Side-chain replacements in a minibinder against a DUF2218 domain

The target was a DUF2218 domain-containing protein from Phenylobacterium sp.: MRSSSTIVTDHSHLYMAQLCHHFVDGAVAVLRDREGRIAFEAGEVYLRSSPVTLMILAQAPEPEALSVLEQTVEDQLRRLAEREPDLDVEWRRAPQPVDARP

The starting design was an 81-residue minibinder: GVYERTVRMRLSEADIDALFESFVRQARRNGRRARKVLIEPERDEDGRDVTARLKVDTEELARRMLDEALRAVEEARRRRQ

The site centered on the target's strand from Ala27 to Arg32. The binder's second strand paired with it through backbone hydrogen bonds from Arg35, Val37 and Ile39. The binder's first helix laid Phe20 over the target's Val28 and Val30, and presented Glu13 and Asp17 to the target's Arg32. All structures and outcomes here were computed, not measured. Each step was compared with the baseline, the best design up to then, and every replaced residue belonged to the binder.

Threonine in place of both Asp17 and Lys36 ranked far worse. Asp17 had formed a salt bridge with the target's Arg32, and Lys36 had rested against the target's Val24. Threonine has neither their charge nor lysine's reach, but the variant could not be placed reliably, so the cause remained open.

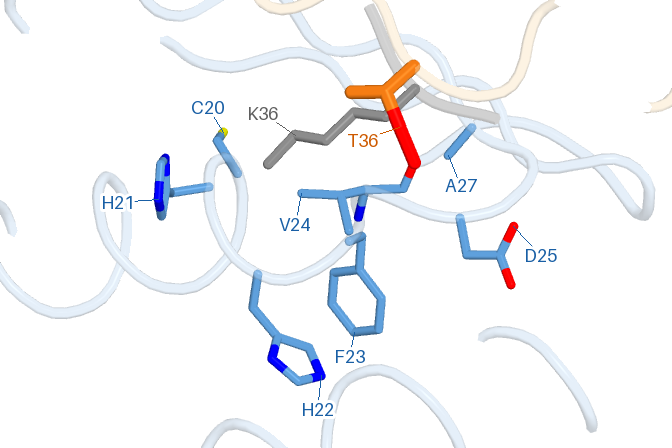
Threonine in place of Lys36 near the target's His21 and Val24, with the old side chain gray, the new one orange and target residues blue. Each close-up shows one of several predicted models, with close polar atoms joined by dashes; the description keeps to bonds found in a majority of the models.

Alanine in place of Val24, threonine in place of Ile39 and lysine in place of Arg43 were predicted to impair binding severely. No dependable pose emerged. Val24 and Ile39 had covered the target's Val28 and Val30, so smaller side chains probably thinned that nonpolar contact. Arg43 had lacked a stable partner.

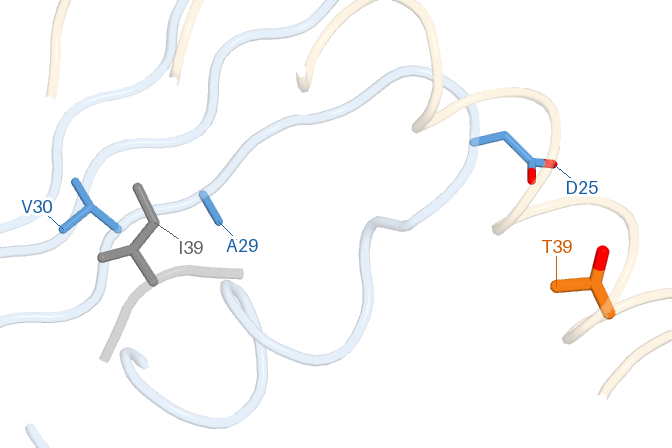
Threonine in place of Ile39 by the target's Ala29 and Val30, with the variant overlaid on the earlier pose.

A large predicted loss followed from leucine in place of Arg28 and isoleucine in place of Glu40. The binding mode again became uncertain. Arg28 had only grazed the target's Phe40, whereas Glu40 had hydrogen-bonded to the target's His21, which isoleucine's side chain cannot do.

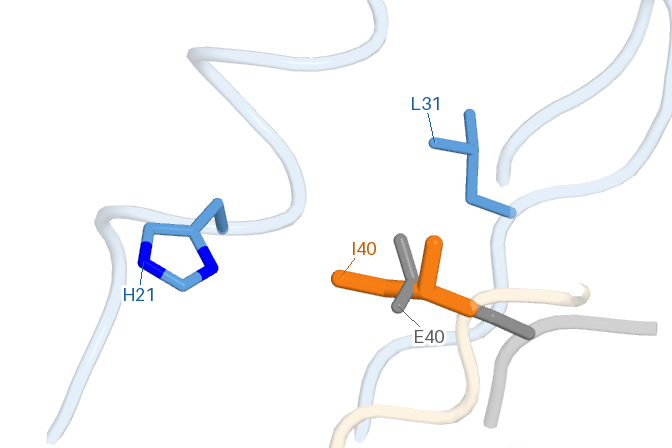
Isoleucine in place of Glu40 beside the target's His21 and Leu31.

Valine in place of Asp17 with phenylalanine in place of Arg43 also ranked far worse, without a trustworthy pose. Valine could not supply the salt bridge to the target's Arg32, a plausible cost, though position 43 may have contributed.

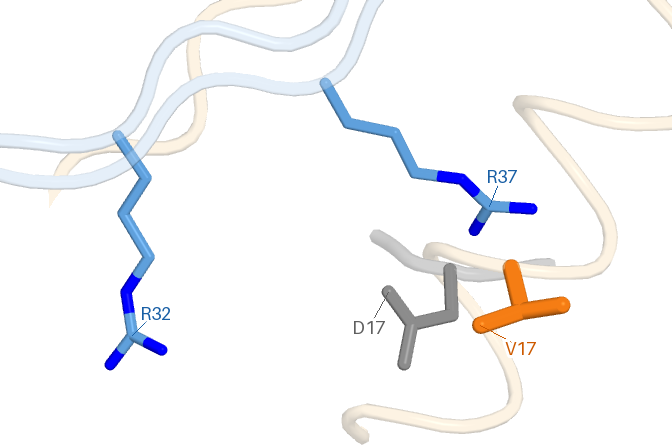
Valine in place of Asp17 near the target's Arg32 and Arg37.

Histidine in place of Arg28 and alanine in place of Pro41 were predicted to bind much more tightly, and both entered the baseline. Pro41, in the pairing strand, had touched the target's Val30. Ala41 instead made a backbone hydrogen bond with the target's Leu31 and lay against its Arg32. Proline lacks a backbone NH, so alanine probably let the pairing extend. His28 made no lasting contact, although its share was not isolated.

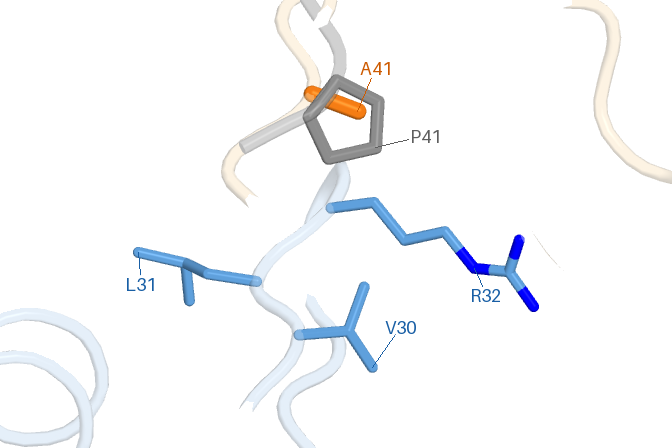
Alanine in place of Pro41 along the target's Val30, Leu31 and Arg32.

Proline in place of Glu13, with glutamate in place of both Asp17 and Leu38, was computed to be highly unfavorable. The complex could not be modelled with confidence. Proline removed one acidic partner of the target's Arg32, while glutamate put a charge where Leu38 had packed against the target's His21, Val24 and Ala29. Either could have hurt.

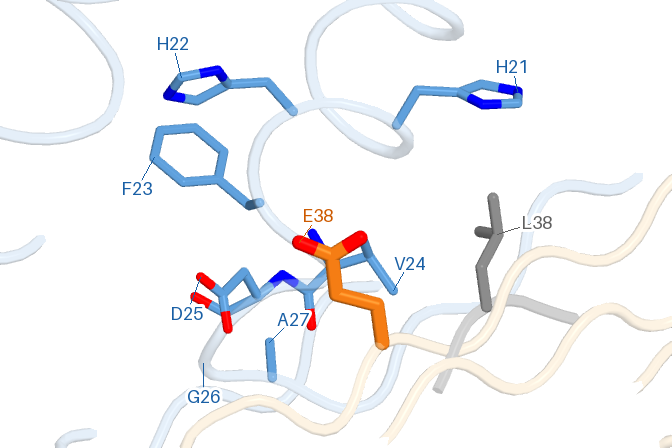
Glutamate in place of Leu38 near the target's His21 to Ala27, with the variant superposed on the earlier pose.

Glycine in place of Arg32 and leucine in place of Glu40 ranked far worse. Glycine gave up the binder loop's salt bridge to the target's Glu41. Leu40 still touched the target's Leu31 but lost the hydrogen bond to its His21, so two polar links disappeared together.

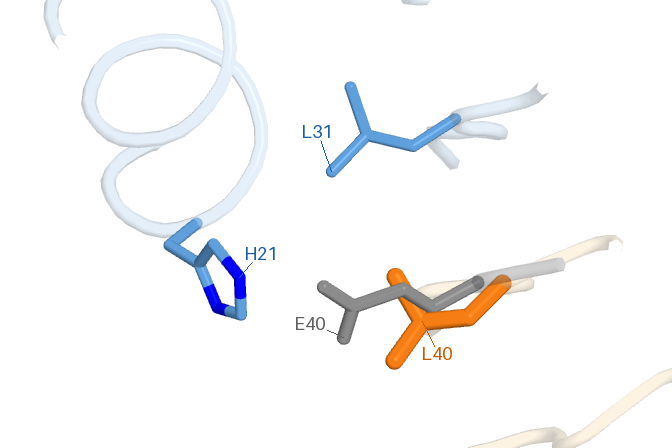
Leucine in place of Glu40 next to the target's His21 and Leu31.

Aspartate in place of Glu13, tryptophan in place of Arg32 and valine in place of Ala34 brought a predicted gain, and all were kept. Asp13 retained the salt bridge to the target's Arg32, added a backbone hydrogen bond there and no longer sat near the target's like-charged Asp33. Trp32 traded the loop's salt bridge for broad packing over the target's Gly26 to Val28 and Ala39 to Glu41, a surface seemingly suited to a large, flat ring. Val34 gained a backbone bond to the target's Gly26. The credit could not be divided.

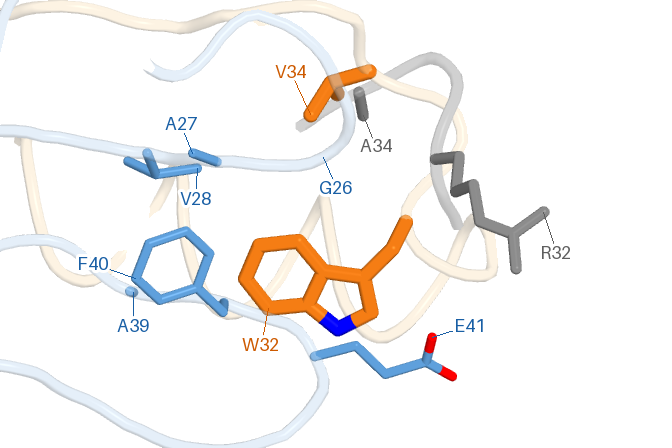
Tryptophan in place of Arg32 and valine in place of Ala34, with the target's Gly26 to Val28 and Ala39 to Glu41.

Glutamate in place of Asp57 and alanine in place of Asp67 ranked better and were carried forward. Neither position, in a loop and the second helix, engaged the target before or after, so direct contacts did not explain the result. Elsewhere, His28 reached the target's Glu41 and Arg35 regained a backbone bond to its Ala27, while Val34 lost its own.

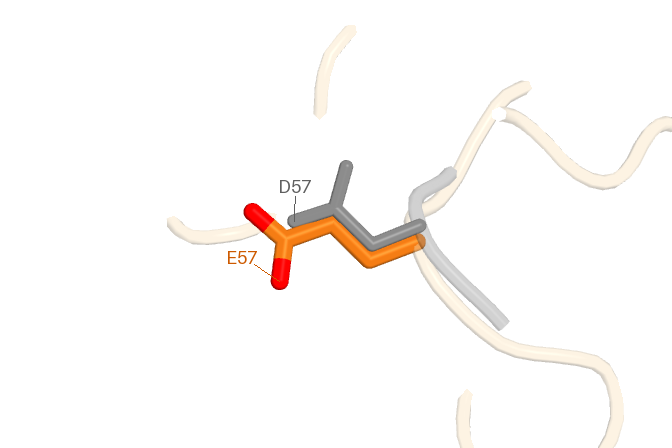
Glutamate in place of Asp57, with no target residue near enough to show.

Glutamate in place of Asp17, tyrosine in place of Trp32 and lysine in place of Arg35 were predicted to bind far more weakly. Glu17 bridged both Arg32 and Arg37 of the target, but Tyr32 held none of tryptophan's contacts. Lys35 shifted a backbone bond from the target's Ala27 to its Asp25. The lost ring packing seemed the likeliest cost.

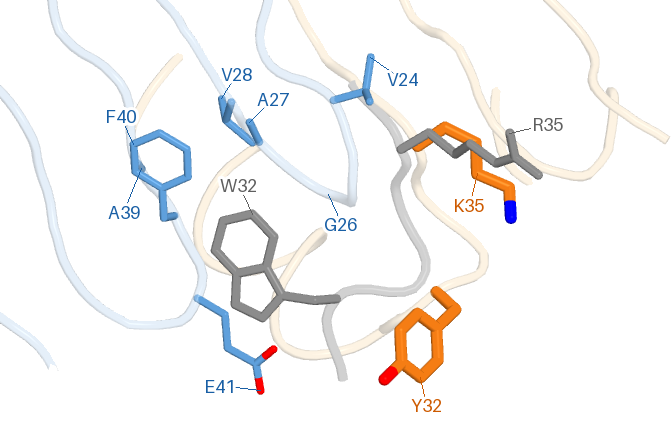
Lysine in place of Arg35 and tyrosine in place of Trp32, near the target's Gly26 to Val28 and Ala39 to Glu41.

Asparagine in place of Leu38 and threonine in place of Ile39 gave a large predicted loss. Asn38 only brushed the target's His21 and Ala29, where leucine had packed. Thr39 kept its backbone bonds and its contact with the target's Val30, suggesting that strand pairing needed support from nonpolar side chains.

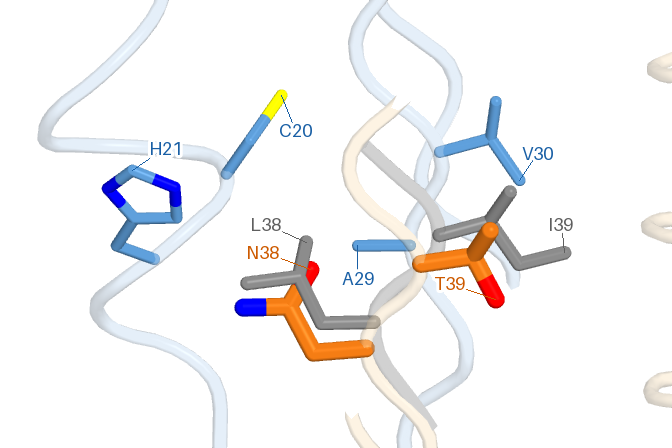
Threonine in place of Ile39 and asparagine in place of Leu38, by the target's His21, Ala29 and Val30.

With phenylalanine in place of Val37 and arginine in place of Glu40, the design ranked far worse. Phe37 preserved the pairing and the contact with the target's Val28, and Arg40 still hydrogen-bonded to the target's His21. These contacts explained little, although the binder's His28 and Arg48 lost packing on the target's Glu41 and Arg32, respectively.

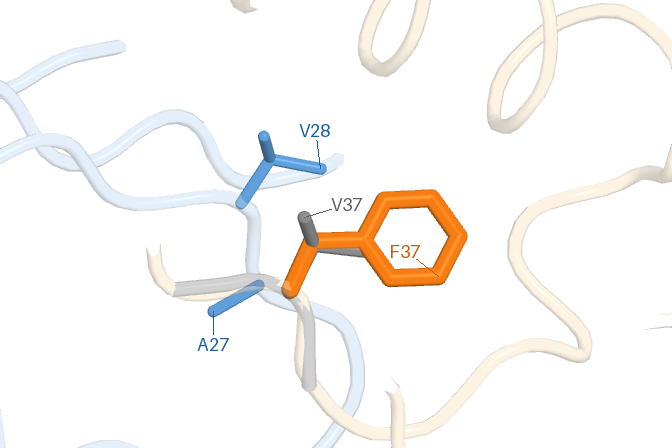
Phenylalanine in place of Val37 against the target's Ala27 and Val28.

Arginine in place of Phe23, phenylalanine in place of Ile39 and lysine in place of Arg48 were computed to be strongly unfavorable. Arg23 lay closer against the target's Val28, but Phe39 left its Val30, and Lys48 lost arginine's salt bridge to its Asp33. Asp17 also switched from the target's Arg32 to its Arg37, hinting that the helix had been displaced.

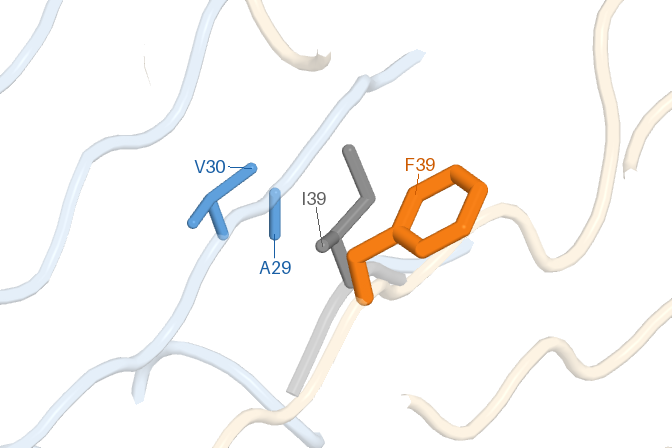
Phenylalanine in place of Ile39 beside the target's Ala29 and Val30.

Histidine in place of Phe20, alanine in place of Val37 and isoleucine in place of Leu38 were predicted to impair binding. The smaller, more polar His20 held the target's Val30 and Arg37 but released its Val28 and Ala29. Ala37 and Ile38 kept their predecessors' contacts, so reduced nonpolar coverage was a reasonable explanation.

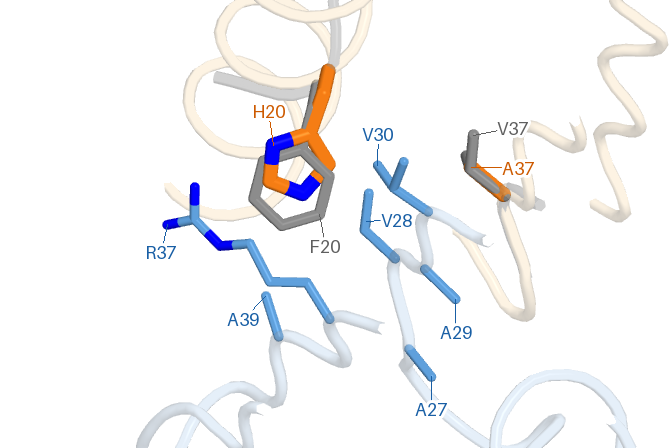
Histidine in place of Phe20 and alanine in place of Val37, over the target's Ala27 to Val30, Arg37 and Ala39.

Methionine in place of Phe20 and valine in place of Arg35 ranked worse. Met20 kept most of the ring's contacts but missed the target's Ala29, and Val35 lost the backbone bond to the target's Ala27. A flexible chain may have fitted this patch less well than phenylalanine.

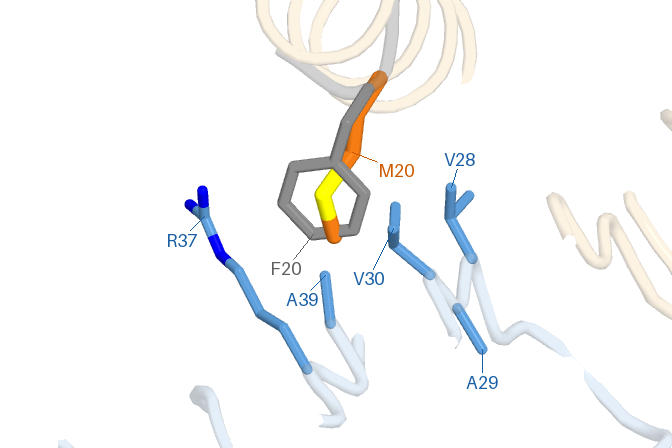
Methionine in place of Phe20 over the target's Val28 to Val30, Arg37 and Ala39.

Phenylalanine in place of both Ile16 and Leu38, with tryptophan in place of Phe20, was predicted to bind much more weakly. All three touched more of the target, with Trp20 reaching its Ile38 and Ala39. Yet Asp17 lost its salt bridge to the target's Arg32, and Asp13 its backbone bond there. The extra bulk may have pushed the helix out of position.

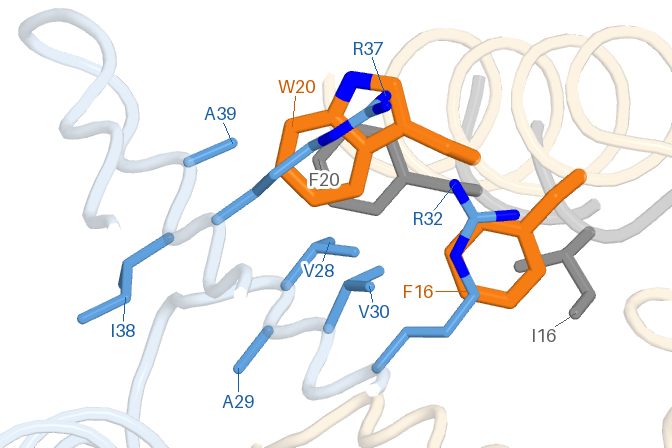
Tryptophan in place of Phe20 and phenylalanine in place of Ile16, with the target's Val28 to Val30, Arg32 and Arg37 to Ala39.

The best design carried Asp13, His28, Trp32, Val34, Ala41, Glu57 and Ala67. It ranked far better than the start, with a confidently predicted interface: GVYERTVRMRLSDADIDALFESFVRQAHRNGWRVRKVLIEAERDEDGRDVTARLKVETEELARRMLAEALRAVEEARRRRQ

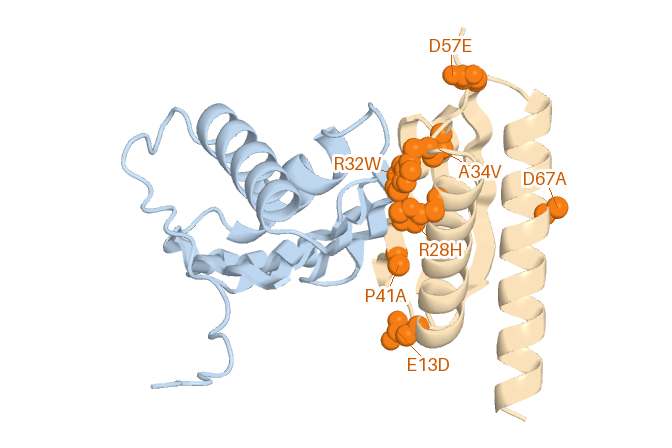
The whole final complex, with the target pale blue, the binder pale orange and side chains changed from the start as orange spheres.

The predictions favored a binder strand paired with the target's Gly26 to Leu31 through positions 35, 37, 39 and 41, with alanine rather than proline at 41. They favored aliphatic side chains at 24, 37, 38 and 39, phenylalanine at 20 over the target's Val28 to Val30, and tryptophan at 32 against its Ala39 to Glu41. The preferred polar partners were aspartates at 13 and 17 for the target's Arg32, glutamate at 40 for its His21, and arginine at 48 for its Asp33. Because replacements always came in groups, these preferences remained inferences. The modelled designs argued against charged or polar residues at 38 and 39, shrinking the ring at 32, and crowding the central strands with extra aromatic bulk.